Interviewer: The target is the molybdopterin synthase catalytic subunit from Actinomycetes.

Its sequence is: MSADIVTGITDEPLDASALISSARRDTCGAVASFIGVVRNHDGGESVDAIEYSCHPSSQQILRDIVSEMRDRPGVHRIVAWHRVGHLGIGEDAMVVAVAAEHRAQAFRAVEAIVEDVKAKLPIWKKQELTDGSHNWSGL

The starting minibinder is: MSKKELIKKIKKDFDKKMDKVMESAMAMLDAEYKKSGGKFDEEVKKYFQKVQKQAQDILKDLYKKKQALIKEVKKQ

The two are predicted to dock like this:
Amino acid sequence: MSADIVTGITDEPLDASALISSARRDTCGAVASFIGVVRNHDGGESVDAIEYSCHPSSQQILRDIVSEMRDRPGVHRIVAWHRVGHLGIGEDAMVVAVAAEHRAQAFRAVEAIVEDVKAKLPIWKKQELTDGSHNWSGL
Amino acid sequence: MSKKELIKKIKKDFDKKMDKVMESAMAMLDAEYKKSGGKFDEEVKKYFQKVQKQAQDILKDLYKKKQALIKEVKKQ
């Protein structure tokens, strides 16, 4: 039937292992996941940190994106979280986990969610560069 | 002004330009969200995607202009 969905925007650190593990279902032979991690570089620039900011509607938009996947065949549970605030190198900005009966269903759902988040979620990153300047970019 | 000082000024000027783009984009999203009464129907979603795309394009263009200007200063 419809998948169980948990989504959120938080200023607290994400626990990727716990979030991915929480997606597991006895009815599902596969769990696929994506972790968006802060890199030490972007576009040829050295990055010290990223400040993520969001429009208040981001909570609802993320839930709407994920909800469009509820009726995908074989998908039983979706967990999707995005962190906002100040993140250092190697910290997790985003975690998506999908439990599905078979691996192709899980992979396709994860890819679709991540692409829709990047296109639709009104979250912006301010990249704090090593030289003291910054860049802004979308997801 | 030395090359180093000029490049630092260019970086600071573009920080301000990019901040203004983001401030404007967020204000546009907030105004549309408030106009809708906090309801997120398909029309509001399309508007959000449009504004985000426009802002992304402007920011990309500003980055390219910044890098081109810095490159020209270094050649002198």
């Amino acid at each position: 039937m419809s998948a169980d969905i948990v989504t959120g925007i938080t200023d607290e650190p994400l626990d990727a292992s716990a979030l991915i593990s929480s997606a597991r279902r006895d009815t599902c032979g596969a769990v696929a996941s994506f972790i968006g991690v802060v890199r030490n570089h972007d576009g040829g620039e050295s990055v010290d940190a990223i400040e993520y900011s969001c429009h208040p509607s981001s909570q609802q938009i993320l839930r709407d994106i994920v909800s469009e996947m509820r009726d995908r065949p074989g998908v039983h549970r979706i967990v999707a979280w995005h962190r906002v605030g100040h993140l250092g190198i190697g910290e997790d900005a985003m975690v998506v986990a999908v439990a599905a009966e078979h691996r192709a269903q899980a992979f396709r759902a994860v890819e679709a969610i991540v692409e829709d988040v990047k296109a639709k979620l009104p979250i912006w990153k301010k990249q704090e560069l090593t030289d003291g300047s910054h860049n802004w970019s979308g997801l | 002004m030395s090359k180093k000082e000029l490049i630092k000024k260019i970086k600071k000027d573009f920080d301000k330009k990019m901040d203004k783009v983001m401030e404007s984009a967020m204000a546009m999203l907030d105004a549309e969200y408030k106009k809708s009464g906090g309801k997120f129907d398909e029309e509001v979603k399309k508007y959000f995607q449009k504004v985000q795309k426009q802002a992304q394009d402007i920011l990309k263009d500003l980055y390219k202009k910044k890098q081109a200007l810095i490159k020209e200063v270094k050649k002198q």

Designer: The structures here are computed, so every effect on binding is a prediction rather than a measurement.

Interviewer: Will the target be bound less tightly after the binder mutations M22F/M26F/F40Y?

Designer: No, more tightly, by prediction, and this design becomes the running best. In the binder's first helix, Phe22 keeps methionine's contacts with target Trp124 and Trp136 and adds Ser53, while Phe26 trades target Trp124 for His55. Binder loop residue Tyr40 keeps target Ile61 but leaves Ser57. Rigid rings plausibly suit this aromatic surface, though no single mutation can take the credit.

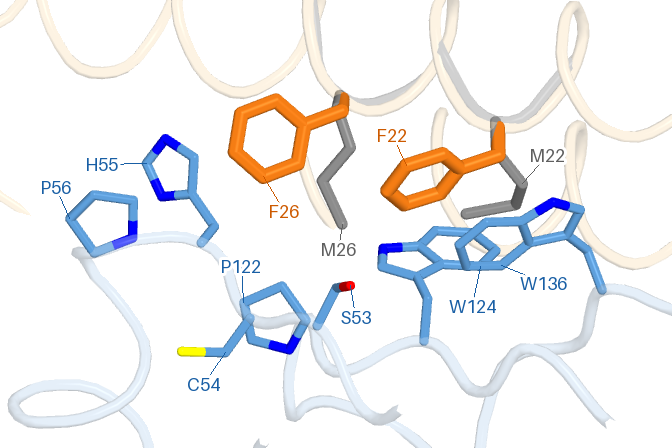
M22F/M26F beside target Ser53, His55, Trp124 and Trp136, with old side chains gray, new ones orange and target residues blue. The close-ups each come from a single predicted structure, whose polar contacts are dashed; some don't hold up in repeat predictions, and the text doesn't count them.

Interviewer: If we swap in D15S, does the binder hold on any differently?

Designer: Yes, it is predicted to hold on better, so the mutation stays. Like aspartate, this first-helix serine hydrogen-bonds to the backbone of target His134, and its own backbone now bonds to that residue too, though contact with target Ser133 goes. A small, uncharged polar group may fit more comfortably against this strand.

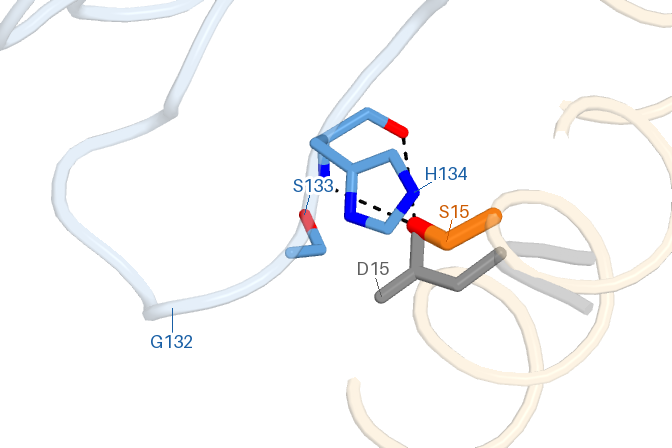
D15S beside target Ser133 and His134.

Interviewer: Predict the consequence of S15Y/D30L/Y40L for target engagement.

Designer: Probably far weaker engagement. The mutations remove the side chains that hydrogen-bond from the first helix to target His134 and His55, along with the loop ring resting on target Ile61. The variant cannot be placed reliably on the target, so its new contacts are unknown.

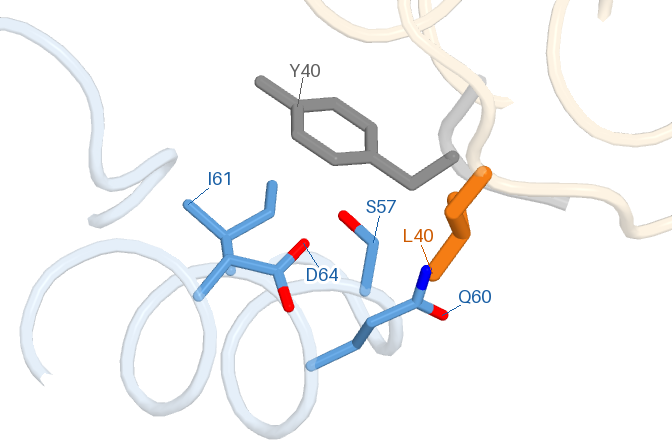
Y40L laid onto the earlier design's pose, near target Ser57, Gln60, Ile61 and Asp64.

Interviewer: Will binding be looser after F22V/S24E/Y63R?

Designer: No, it is predicted to be about equally tight, and the running best stands. Binder Val22 keeps both target tryptophans but loses Ser53, and position 24 makes no lasting contact either way. On the binder's second helix, Arg63 exchanges tyrosine's contacts with target Gly43 and Asn135 for salt bridges to Asp42 and Glu45. Gains and losses may cancel.

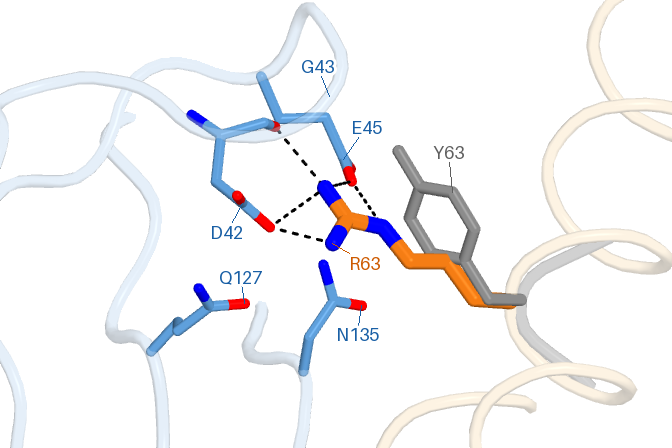
Y63R near target Asp42, Gly43, Glu45 and Asn135.

Interviewer: Does the K11N/K12R/M18E variant hold the target any differently?

Designer: Yes, it is expected to lose some hold. In the first helix, Asn11 replaces a salt bridge to target Asp131 with a hydrogen bond, while position 12 still only grazes target Ser133. Binder Glu18 bonds to the backbone of target Trp136 but gives up methionine's packing against that residue. Losing either the charge pair or the nonpolar cover could matter.

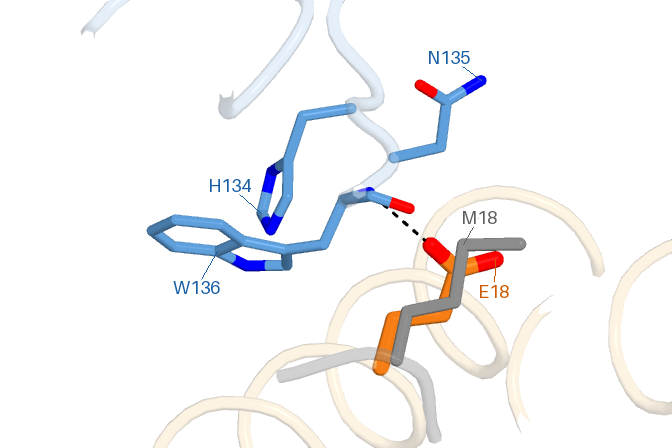
M18E beside target His134, Asn135 and Trp136.

Interviewer: What do you predict for engagement with Y33W/Q49D/Y63K?

Designer: Probably stronger engagement, making this the running best. The larger ring of first-helix Trp33 keeps target His55 and Ser57 and also reaches Gln60. Binder Lys63 leaves target Gly43 and Asn135 for a salt bridge with Asp42, while position 49 only brushes target Lys120, before and after. Broader packing and the new charge pair may both contribute.

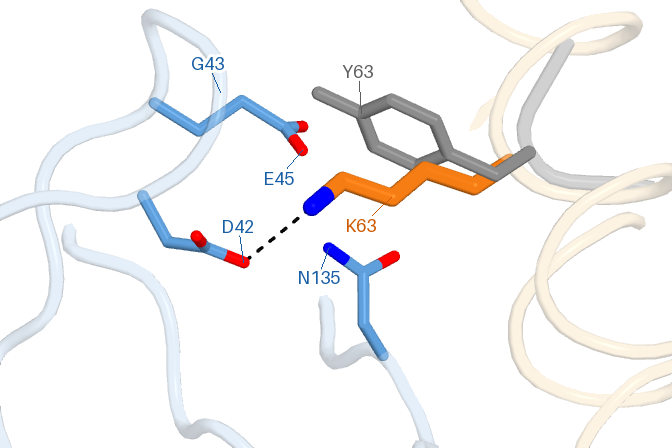
Y63K near target Asp42, Gly43, Glu45 and Asn135.

Interviewer: Will the target be bound less tightly after S15G/F22Y/Y40W?

Designer: Yes, less tightly, the prediction says. Binder Gly15 loses serine's packing and its bond to the backbone of target His134, bonding only through its own backbone. Binder Tyr22 keeps the same partners, and Trp40 even adds a hydrogen bond to target Asp64. Glycine may loosen the helix, but the contacts don't settle the cause.

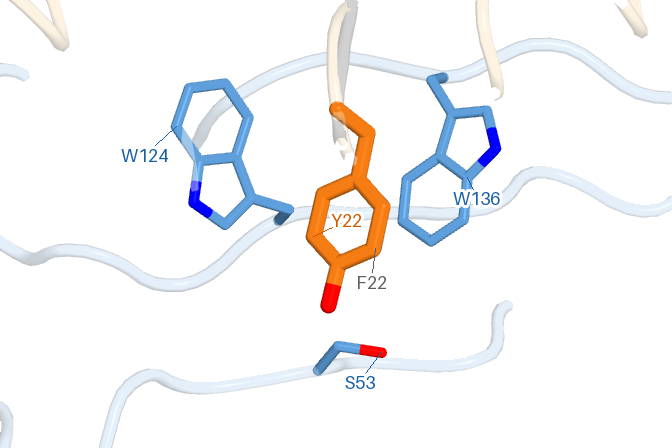
F22Y beside target Ser53, Trp124 and Trp136.

Interviewer: If we swap in S15A/Q52F/L59W, does the hold change?

Designer: Yes, the modelled hold is much weaker. Binder Ala15 and Phe52 lose hydrogen bonds to the target backbone at His134 and Lys120, respectively. On the second helix, Phe52 and Trp59 touch more of the target, both reaching its Trp124, but that extra packing apparently cannot make up for the lost polar contacts.

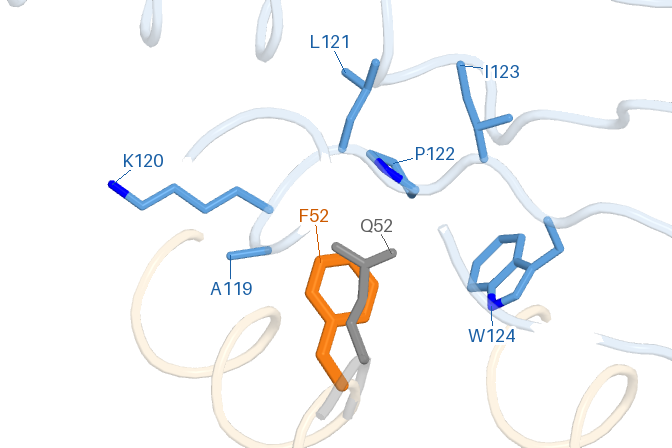
Q52F near target Lys120, Leu121, Pro122 and Trp124.

Interviewer: Predict how S15H/F22L/F26Y affects engagement.

Designer: Probably far weaker engagement. Binder His15 keeps serine's contacts and adds target Asn135, binder Leu22 loses target Ser53, and binder Tyr26 adds target Trp124. The salt bridge from binder Lys63 also goes. These modest shifts don't readily explain so large a drop.

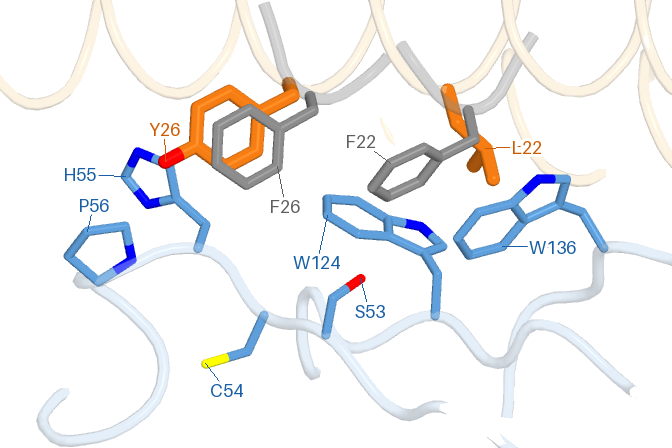
F22L/F26Y near target Ser53, His55, Trp124 and Trp136.

Interviewer: Will binding be less tight with D19E/F22L/K63L?

Designer: Yes, less tight, as computed. First-helix Asp19 hydrogen-bonds to target His134 and Trp136, whereas the longer glutamate merely rests against the tryptophan, suggesting that reach matters. Binder Leu22 again loses target Ser53, and binder Leu63 cannot pair with target Asp42. Any of these could contribute.

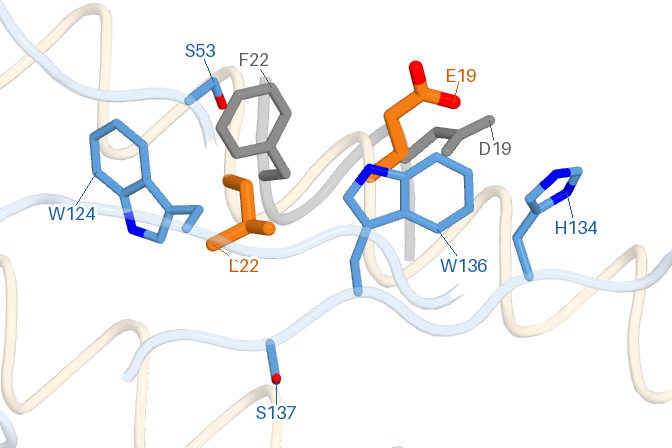
D19E/F22L near target Ser53, Trp124, His134 and Trp136.

Interviewer: Does swapping in Q67R alter the binder's hold?

Designer: Not really; the prediction is much as before, so glutamine stays in the running best. Either side chain hydrogen-bonds from the second helix to the backbone of target Gly43, and the added charge brings no evident benefit.

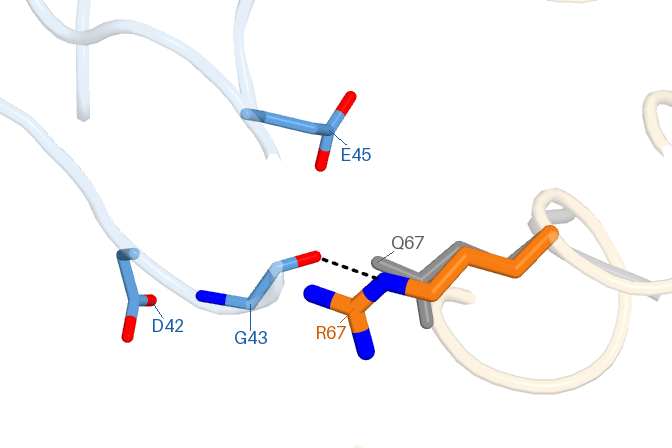
Q67R near target Asp42, Gly43 and Glu45.

Interviewer: What should K11R do to engagement?

Designer: Probably no real change, and it is not adopted here. Arginine preserves lysine's salt bridge to target Asp131, though not its packing there. Either positive side chain seems to serve.

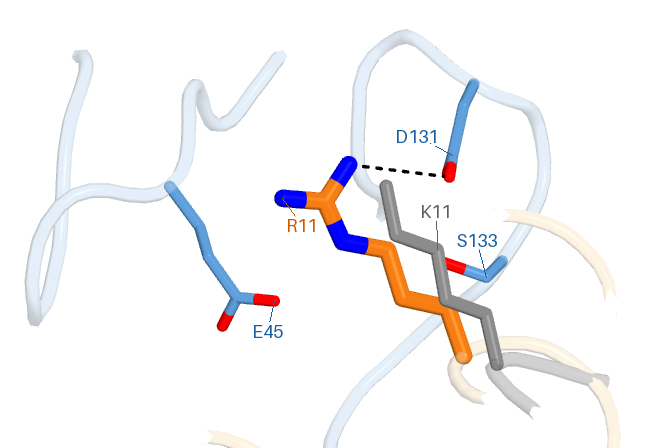
K11R near target Glu45, Asp131 and Ser133.

Interviewer: Will the target be held less tightly after F48K/L59M/K66E?

Designer: Yes, far less tightly, by prediction. On the second helix, Phe48 lies against target Ser57 and Ile61, and lysine abandons them to bond to the backbone of target Lys120. Binder Met59 keeps target Trp136 but loses Ser137. Binder Glu66 loses its links to target Glu45 and Asn135, and may be repelled by that glutamate.

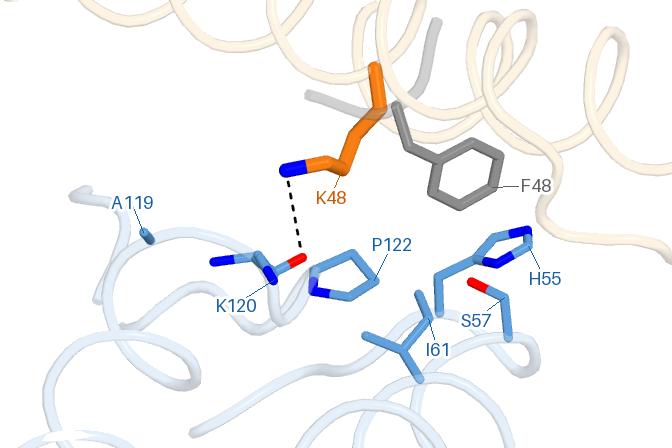
F48K near target Ser57, Ile61, Lys120 and Pro122.

Interviewer: With F48R alone, does the binder hold on any differently?

Designer: Yes, it is predicted to lose much of its hold. Arginine hydrogen-bonds to target Ser57, but the ring's packing against target Ser57 and Ile61 is gone, and binder Gln52 loses its bond to the target backbone. This isolates position 48, and suggests that a charged group is a poor substitute for a nonpolar ring there.

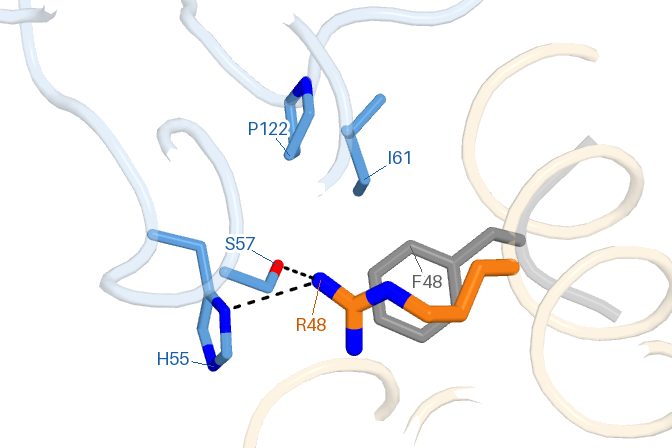
F48R near target His55, Ser57, Ile61 and Pro122.

Interviewer: Predict the consequence of K11L/S15T/F48L.

Designer: Probably much weaker engagement, with no trustworthy bound arrangement to inspect. The binder gives up the charge facing target Asp131, gains a branched side chain beside target His134, and loses the ring on target Ile61. Their effects cannot be separated.

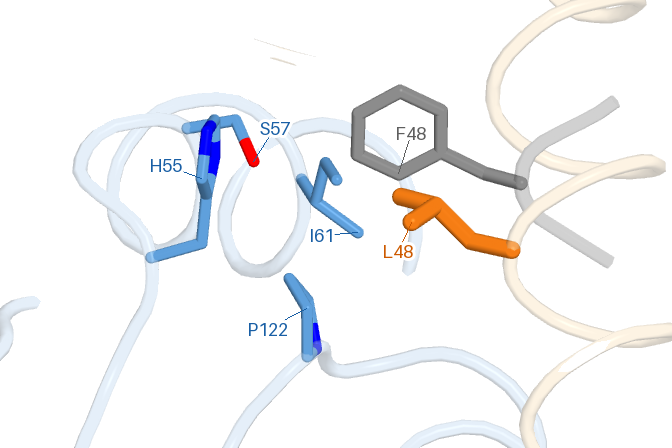
F48L laid onto the earlier design's pose, near target His55, Ser57, Ile61 and Pro122.

Interviewer: Will K11L/Q52D/K66N leave the target less tightly bound?

Designer: Yes, predicted binding is far weaker, and the new contacts are too uncertain to describe. The binder loses the lysines that pair with target Asp131 and Glu45. Its Asp52 also lacks glutamine's hydrogen-bond donor, which may be needed at the backbone of target Lys120.

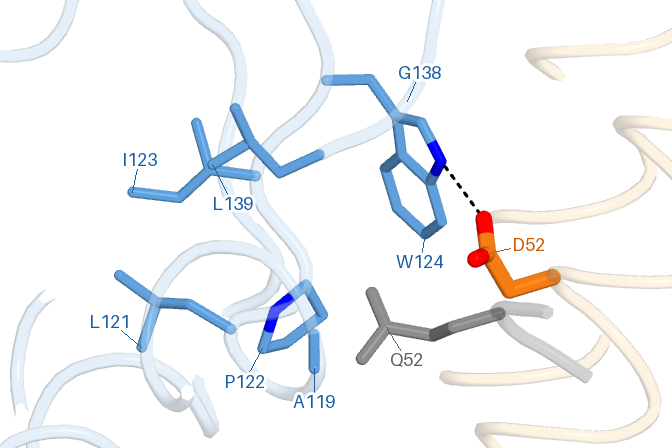
Q52D near target Leu121, Pro122 and Trp124.

Interviewer: If we swap in K11R/Q56N/Q67K, is the hold any different?

Designer: Yes, it is expected to hold on better, and this becomes the running best. Second-helix Asn56 trades glutamine's contacts with target Lys118 and Gly138 for a hydrogen bond to Trp124. Binder Arg11 keeps target Asp131 and adds Ser133, while binder Lys67 keeps the bond to target Gly43. Binder Lys63 also shifts from target Asp42 to Asn135, Trp136 and Ser137. Since K11R alone changes little, the other mutations or the combination probably account for the gain.

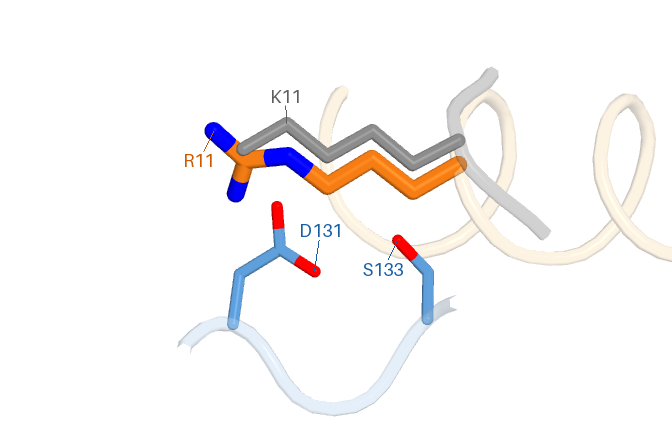
K11R beside target Asp131 and Ser133.

Interviewer: Which design is best overall?

Designer: That one, which is predicted to bind far better than the start, with a confidently modelled interface. It carries K11R/D15S/M22F/M26F/Y33W/F40Y/Q49D/Q56N/Y63K/Q67K.

Its sequence is: MSKKELIKKIRKDFSKKMDKVFESAFAMLDAEWKKSGGKYDEEVKKYFDKVQKQANDILKDLKKKKKALIKEVKKQ

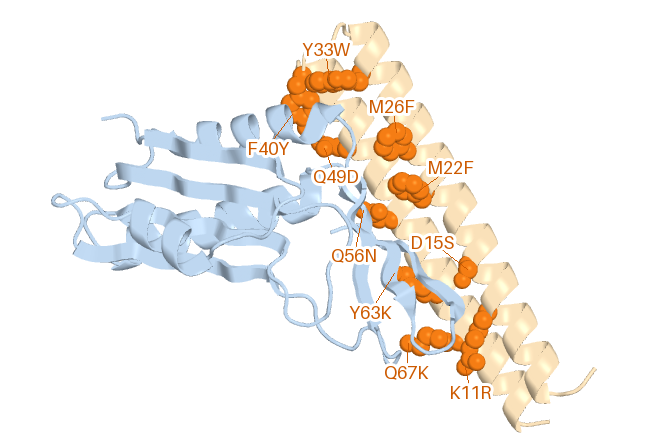
The whole final complex, with the target pale blue, the binder pale orange and side chains that differ from the start as orange spheres.

Interviewer: What does this target want from a binder?

Designer: The predictions favor an aromatic center: binder Phe22 against target Trp124 and Trp136, binder Phe26 and Trp33 against target His55, and binder Tyr40 and Phe48 against target Ile61. Only Phe48 is tested alone, and valine at 22 is tolerated in one combination. The binder's nonpolar Met18 and Leu59 also cover target Trp136.

Around that center, they favor polar groups of suitable length: binder Ser15 and Asp19 at target His134, binder Gln52 at the backbone of target Lys120, and binder Asn56 at target Trp124. Of these, Ser15 has the most direct support. They also favor positive side chains at binder positions 11 and 66, facing target Asp131 and Glu45, with lysine at 63 making nearby polar contacts.

They argue most clearly against a positive charge at 48. More tentatively, since those mutations come in groups, they discourage replacing the binder's Ser15 or Gln52, removing its salt-bridging charges, or adding bulk at the expense of hydrogen bonds to the target backbone.